# Shaping a minibinder against a DUF2750 domain

The target was a bacterial DUF2750 domain-containing protein.

Target sequence: MKKQNIQNSSYLQRERNFLSTITSEDTFQVIIGNDGSSTLLLWQDEYYMESYLNSCKTPIRLNKVDTVYFLKWMKENHQEMNYAIHPAFGQESPKLSTKELSEKIIEKMESDGDFYDTLRANNLL

Starting binder sequence: MTTKELAEEIFEEFFEELKKENPDMTREEAEEKEKYYGLYNPWYHPNGEYYITHKGIDYKVDKEYFFNN

Folding the sequences together gives this model.
């Protein structure tokens, strides 16, 4: 029932899977964890989130939001935030700034073709 | 209070707030907006349980209500 051990995934593979999943029509959502630090935790899948939480020693505030809303939130809250992409217990995760993360999500949405009008309508281009 | 009852109470309060700005708002429109707002804000405790804090009270909740959609 648990997914494969994520310890074997490279930073780039976790980032690619994250971007692909949160921009997929079927799973157009991101899970956000806040442990009180200046780094937000991001997951594309509840299974990966729970895998991390099972080893976590601190309370984590959680949100699950639409990917467009997340982009809008980042645009409105451009403070110095870092985002840990698909964090895994005992491993470093890629950390992206607001600018880096928003640009990657927008690029992925544009490359998939059908989101251009959505991005324009939400002033994200 | 069950997880469902709590979630409904939180949603109804949200819907009433939306109707103050747009009195003609339908329930279906409010349900779509809910997806954008992260309305419920559950949190995870190291004891293995999930909670929602509502009006100063921490309610233990069923995580599947919020995450298996």
């Amino acid at each position: 029932m648990k997914k494969q051990n994520i310890q074997n995934s490279s930073y780039l593979q976790r980032e690619r899977n994250f971007l692909s999943t949160i921009t997929s029509e079927d799973t157009f959502q991101v899970i956000i964890g806040n442990d009180g630090s200046s780094t937000l935790l991001l997951w594309q899948d509840e299974y990966y989130m729970e895998s991390y939480l099972n080893s976590c020693k601190t309370p984590i505030r959680l949100n699950k939001v639409d990917t467009v809303y997340f982009l809008k939130w980042m645009k409105e809250n451009h403070q110095e935030m870092n985002y840990a992409i698909h964090p895994a217990f005992g491993q470093e995760s890629p950390k992206l700034s607001t600018k880096e993360l928003s640009e990657k999500i927008i690029e992925k949405m544009e490359s998939d073709g059908d989101f251009y009008d959505t991005l324009r309508a939400n002033n994200l281009l | 209070m069950t997880t469902k009852e709590l979630a409904e109470e939180i949603f109804e309060e949200f819907f009433e707030e939306l109707k103050k700005e747009n009195p003609d708002m339908t329930r279906e429109e409010a349900e779509e907006k809910e997806k954008y707002y992260g309305l419920y804000n559950p949190w995870y405790h190291p004891n293995g349980e999930y909670y929602i804090t509502h009006k100063g009270i921490d309610y233990k909740v069923d995580k599947e209500y919020f995450f298996n959609n």

All structures and binding effects described here were predicted by computation, and none has been checked by experiment.

## The first strand and the contacts around it

The first design carried K63F, in a loop near the binder's C-terminus, and was predicted to diminish binding relative to the starting sequence. Binder K63 had rested against target E50 and formed a salt bridge with it. With phenylalanine there, the binder could not be placed reliably on the target. The lost charge pairing was a likely cause, and the starting sequence remained the running best.

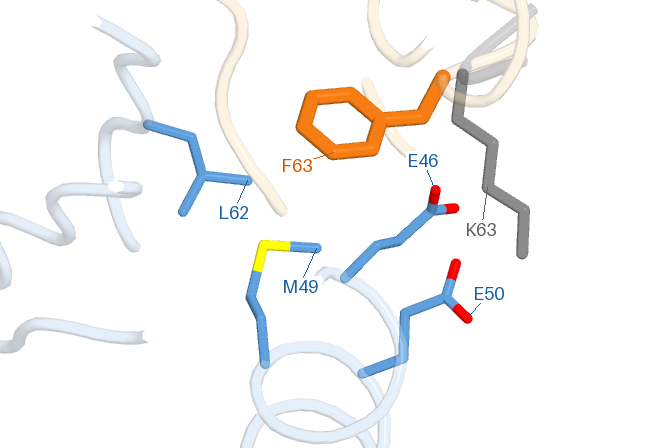
K63F is shown with the old side chain in gray, the new one in orange, and target E46, M49, E50 and L62 in blue. Dashes in these pictures mark polar contacts in a single prediction; the text counts only contacts that most of the models share.

P42I, in the binder's first strand, was predicted to boost binding. Both proline and isoleucine made a backbone-to-backbone hydrogen bond with target L62, so the contacts did not explain the gain. Proline fits poorly in most strands, whereas β-branched isoleucine favors them and may have steadied the pairing with the target. This design became the running best, and I42 was carried forward.

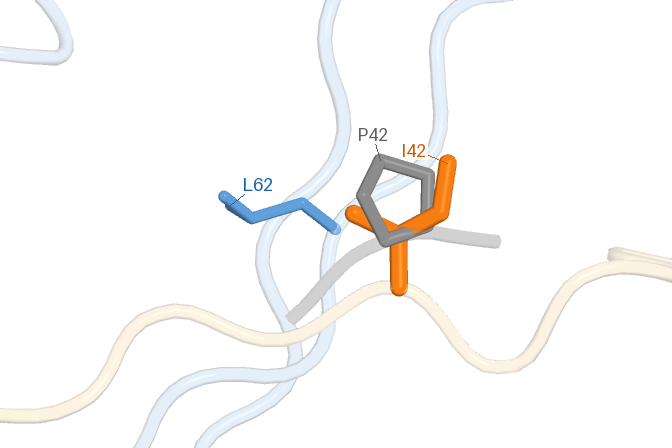
P42I is shown beside target L62.

The loop substitution F67W left predicted binding about the same. Binder F67 had touched target E46, M49, L62 and K64. The larger tryptophan kept those partners, reached target I31 and N63, and made a backbone hydrogen bond to target K64, while binder K63 gained contact with target M49. The site apparently had room for either ring, but the extra contacts brought no clear advantage, and F67 was kept.

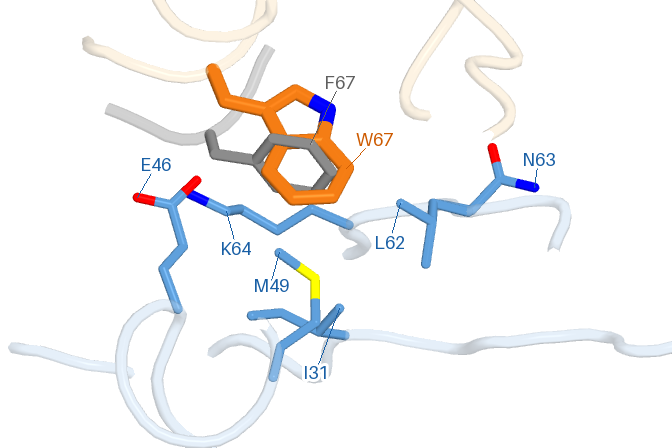
F67W is shown among target I31, E46, M49, L62, N63 and K64.

Back in the first strand, W43S was predicted to diminish binding. The tryptophan had lain against target P59 and R61, whereas serine only grazed that stretch. Binder Y44 gained a hydrogen bond to target N54 and binder H45 met target P59, but binder Y50 lost contact with target L53. The gains probably could not replace a broad ring covering proline and arginine side chains, and W43 stayed.

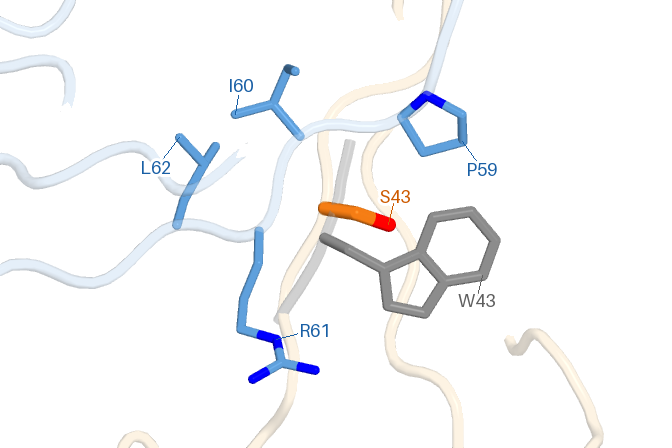
W43S is shown alongside target P59, I60, R61 and L62.

The next design introduced P46D in the loop after that strand, a change predicted to diminish binding. Binder P46 had nestled against the target loop of K57, T58 and P59, and the aspartate variant gave no dependable model of the complex. Although an acid might have paired with target K57, the compact, rigid proline ring seemed to suit this surface better. The substitution was dropped.

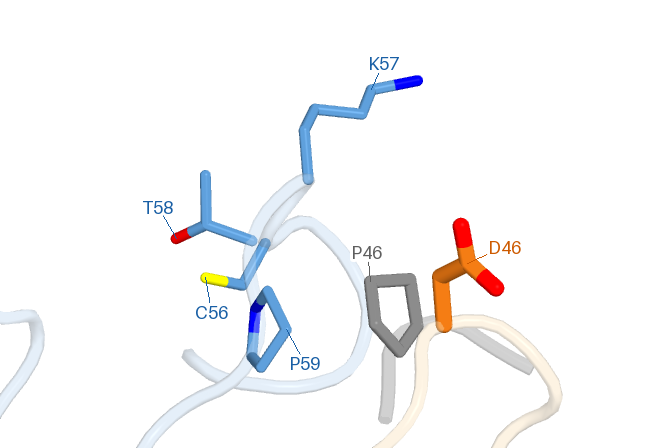
The P46D variant is laid onto the earlier design's pose, near target C56, K57, T58 and P59.

Y50M, in the binder's second strand, was predicted to diminish binding sharply. In the running best, Y50 contacted target M49, L53 and L62 and hydrogen-bonded to target E50. With methionine, the binder's placement became uncertain. Methionine is hydrophobic but has neither a flat ring nor a hydroxyl, and this design could not show which loss mattered more. Y50 was retained.

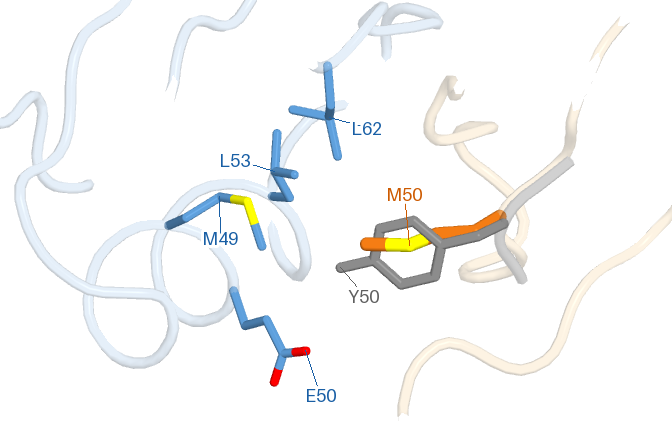
Y50M is shown with target M49, E50, L53 and L62.

Position 42 was varied again with I42E, which was predicted to diminish binding. Isoleucine had shared a backbone hydrogen bond with target L62, but no trustworthy bound arrangement emerged with glutamate. Since glutamate offers the same backbone groups, the side chain evidently mattered. Its advantage over both proline and glutamate suggested that isoleucine helped through strand preference or hydrophobic bulk, and it stayed in place.

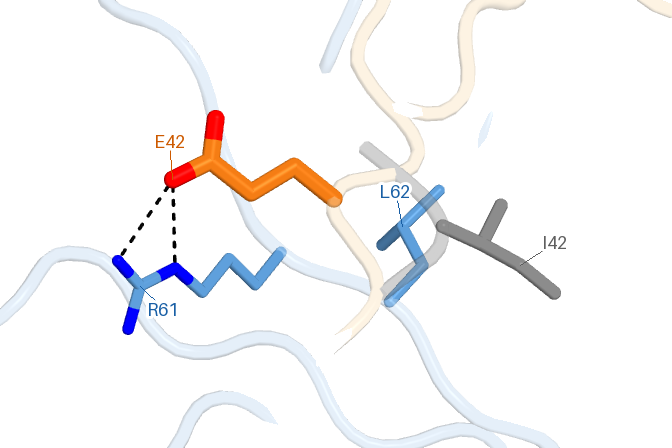
I42E is shown next to target R61 and L62.

At the neighboring strand position, N41Q was predicted to boost binding greatly. In the running best, binder N41 only brushed target R61. Glutamine lay against target N63 and hydrogen-bonded to it, restoring a bond that asparagine had made in the starting design. Binder Y36 also gained a backbone-to-backbone hydrogen bond with target D66, and binder W43 reached target I60. The extra methylene plausibly let the amide meet its partner while the surrounding chain settled closer. This design, carrying Q41 and I42, became the running best.

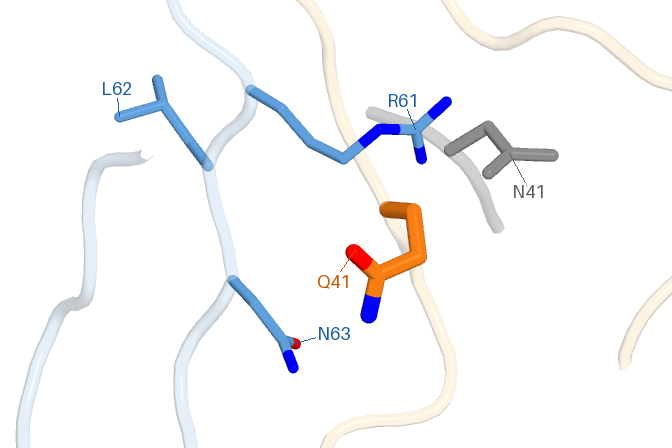
N41Q is shown with target R61, L62 and N63.

## The second helix and the strand pairing

K35L, in the binder's second helix, was predicted to diminish binding. Lysine had only skimmed target Q29, K64, V65 and D66, whereas leucine pressed against them and formed a backbone hydrogen bond with D66. Further hydrogen bonds linked binder Y36, G38 and F66 to target K72, N63 and K64, respectively. However, binder Y36 lost its backbone bond to target D66, and binder Q41 lost its close fit against target N63. Those losses may have outweighed the additions, and K35 was kept.

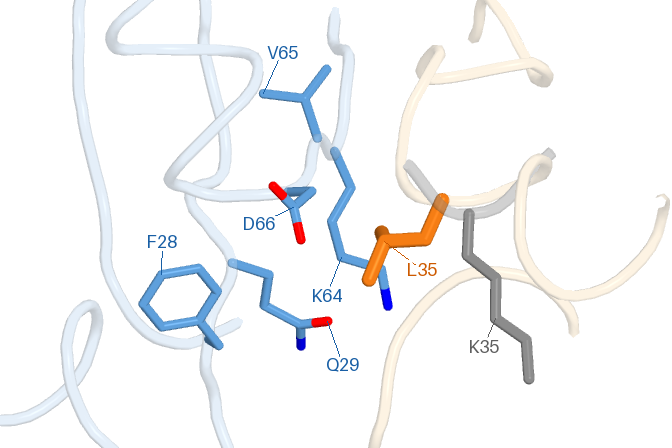
K35L is shown near target F28, Q29, K64, V65 and D66.

With Y44H in the first strand, predicted binding was essentially unchanged. Histidine preserved the contact with target L53 and the backbone pairing with target I60, but lacked tyrosine's hydrogen bond to the L53 backbone. Nearby, binder Y50 traded its contact with target L53 for a hydrogen bond to target E50. The hydroxyl at position 44 thus appeared dispensable when a ring remained. The running best kept Y44.

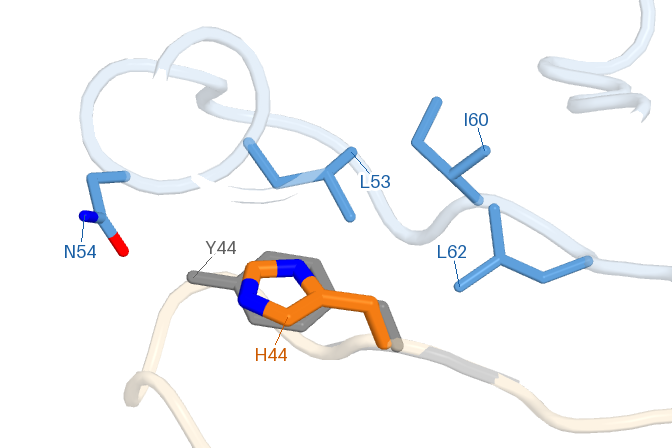
Y44H is shown among target L53, N54, I60 and L62.

Y36F, in the second helix, made no appreciable difference to predicted binding. Like tyrosine, phenylalanine sat against target D66 and Y69 and shared a backbone hydrogen bond with D66. It also touched target V68, and binder G38 gained a backbone hydrogen bond to target N63. The ring and main chain seemed to supply what this position needed. The substitution was not carried forward.

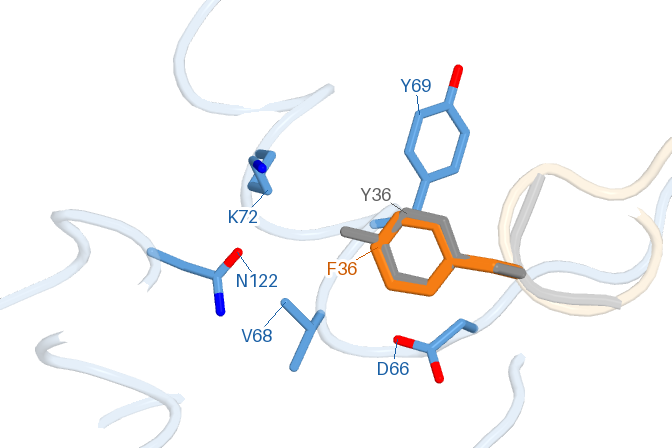
Y36F is shown with target D66, V68, Y69, K72 and N122.

One residue along, Y37F was predicted to diminish binding severely. Binder Y37 had leaned on target Y69, but phenylalanine instead contacted target I32, N63, V65 and W73. Binder F66 gained a backbone hydrogen bond to target K64, while binder Y36 lost its backbone bond to target D66 and binder Q41 no longer fitted against target N63. Without its hydroxyl, the ring may have favored a different site and drawn the binder out of alignment. Y37 stayed.

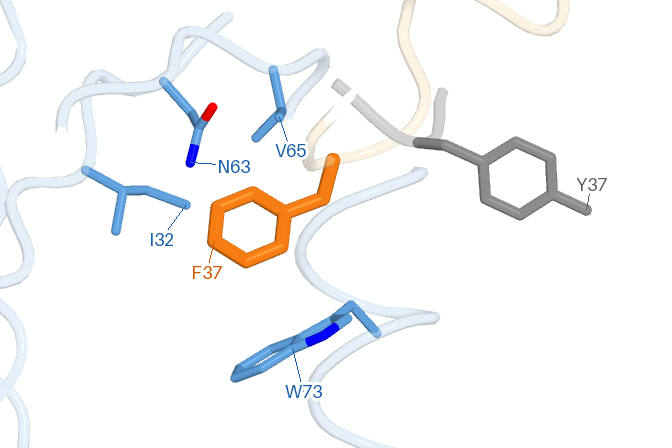
Y37F is shown with the old binder laid onto the new pose, beside target I32, N63, V65 and W73.

Another design tested Y37H, and the substitution was predicted to diminish binding by a wide margin. Histidine gave up the contact with target Y69 and scarcely reached target N63. Binder Y36 again lost its backbone bond to target D66, and binder Q41 and W43 lost their packing against target N63 and I60, respectively. Neither a nonpolar ring nor a smaller polar one could stand in for tyrosine, suggesting that its combination of length and polar tip mattered. The running best was unchanged.

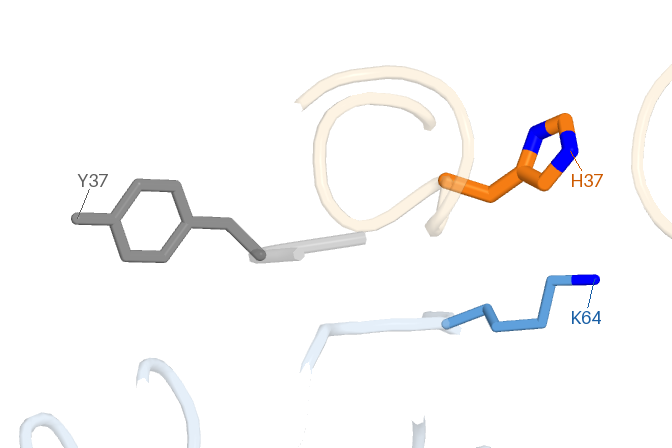
Y37H is shown with the old binder laid onto the new pose, near target K64.

Removing a side chain from the same helix with K35G was predicted to diminish binding. Like lysine, glycine made only glancing contact with target K64, V65 and D66. Binder G38 and F66 gained backbone hydrogen bonds to target N63 and K64, but binder Q41 and W43 lost their packing against target N63 and I60. Because leucine and glycine both disturbed contacts elsewhere, lysine may have helped indirectly by maintaining the local shape of the binder. It was retained.

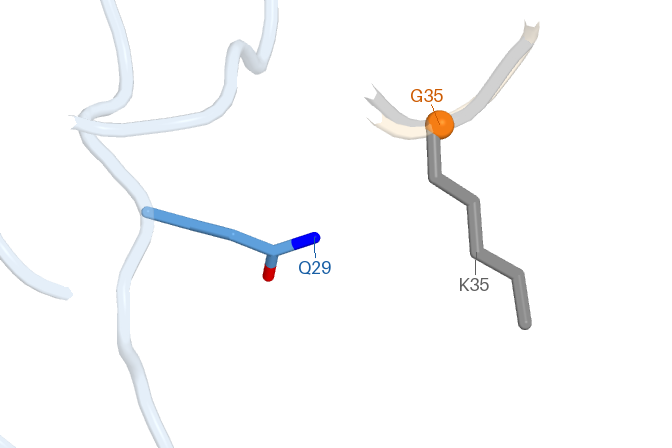
K35G is shown with target Q29.

## The face against the target's E46–N54 helix

Y44L, in the first strand, was predicted to diminish binding markedly. Tyrosine had touched target L53, hydrogen-bonded to its backbone and paired with the main chain of target I60. The leucine variant could not be positioned with any certainty. Given that histidine had been tolerated, this site appeared to need a flat aromatic ring more than hydrophobicity alone. Y44 remained.

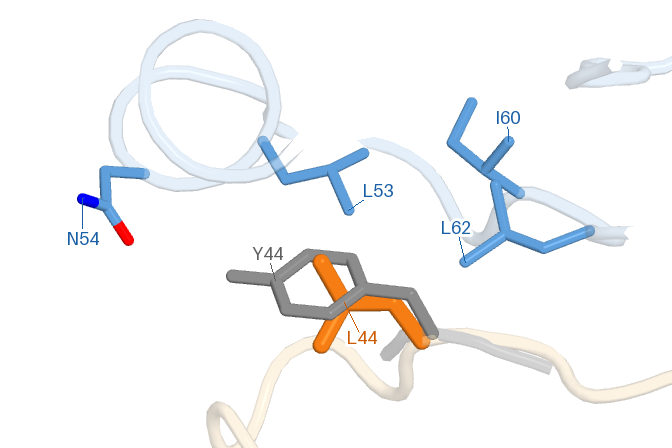
The Y44L variant is laid onto the earlier design's pose, among target L53, N54, I60 and L62.

In the binder's C-terminal loop, F66D was predicted to diminish binding substantially. Binder F66 had made only marginal contact with target K64, yet the aspartate variant yielded no reliable complex. Direct contacts did not account for so large an effect. The phenylalanine may have supported the binder's own fold and positioned neighboring F67, a role that a small charged residue would fill poorly. The substitution was not adopted.

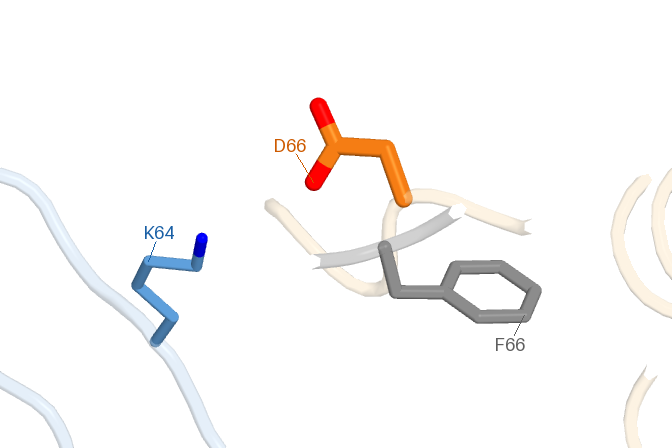
F66D is shown beside target K64.

## The whole interface

The best design overall combined P42I and N41Q. Together they were predicted to boost binding greatly over the starting sequence, and the interface was modeled with confidence.

Final binder sequence: MTTKELAEEIFEEFFEELKKENPDMTREEAEEKEKYYGLYQIWYHPNGEYYITHKGIDYKVDKEYFFNN

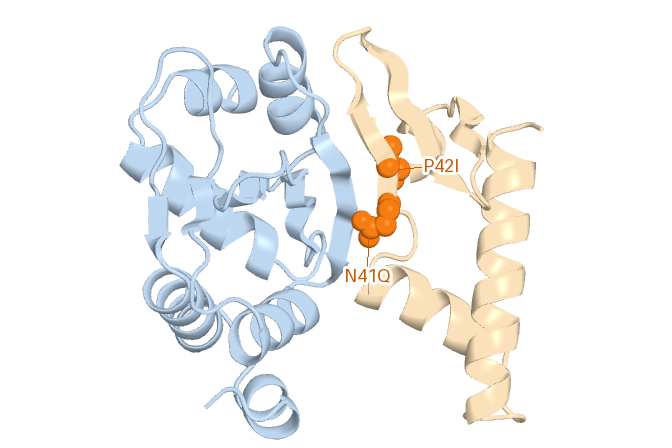
The final complex is shown with the target in pale blue, the binder in pale orange, and the side chains introduced by N41Q and P42I as orange spheres.

The predictions favored a binder whose first strand paired with the backbone of target I60 and L62. Along that strand, they preferred glutamine at 41 to reach target N63, isoleucine at 42, a broad tryptophan ring at 43 over target P59 through R61, and tyrosine or histidine at 44 against target L53. Binder H45 and P46 extended the contact onto the target loop around P59.

Around the strand, the models favored tyrosine at binder position 50 against target L53 and L62, a positively charged lysine at 63 opposite target E50, and phenylalanine or tryptophan at 67 on the patch around target M49 and L62. Near target D66 and Y69, binder position 36 accepted tyrosine or phenylalanine, while 37 tolerated neither replacement for its tyrosine.

The predictions argued against acidic residues at binder positions 42, 46 and 66, against removing the rings at 43, 44 and 50, and against exchanging the charge at 63 for a hydrophobic ring. They also favored keeping binder K35 and F66, although both hardly touched the target. Added contacts alone did not improve predicted binding, and every design that loosened the fit of binder Q41 against target N63 fared worse.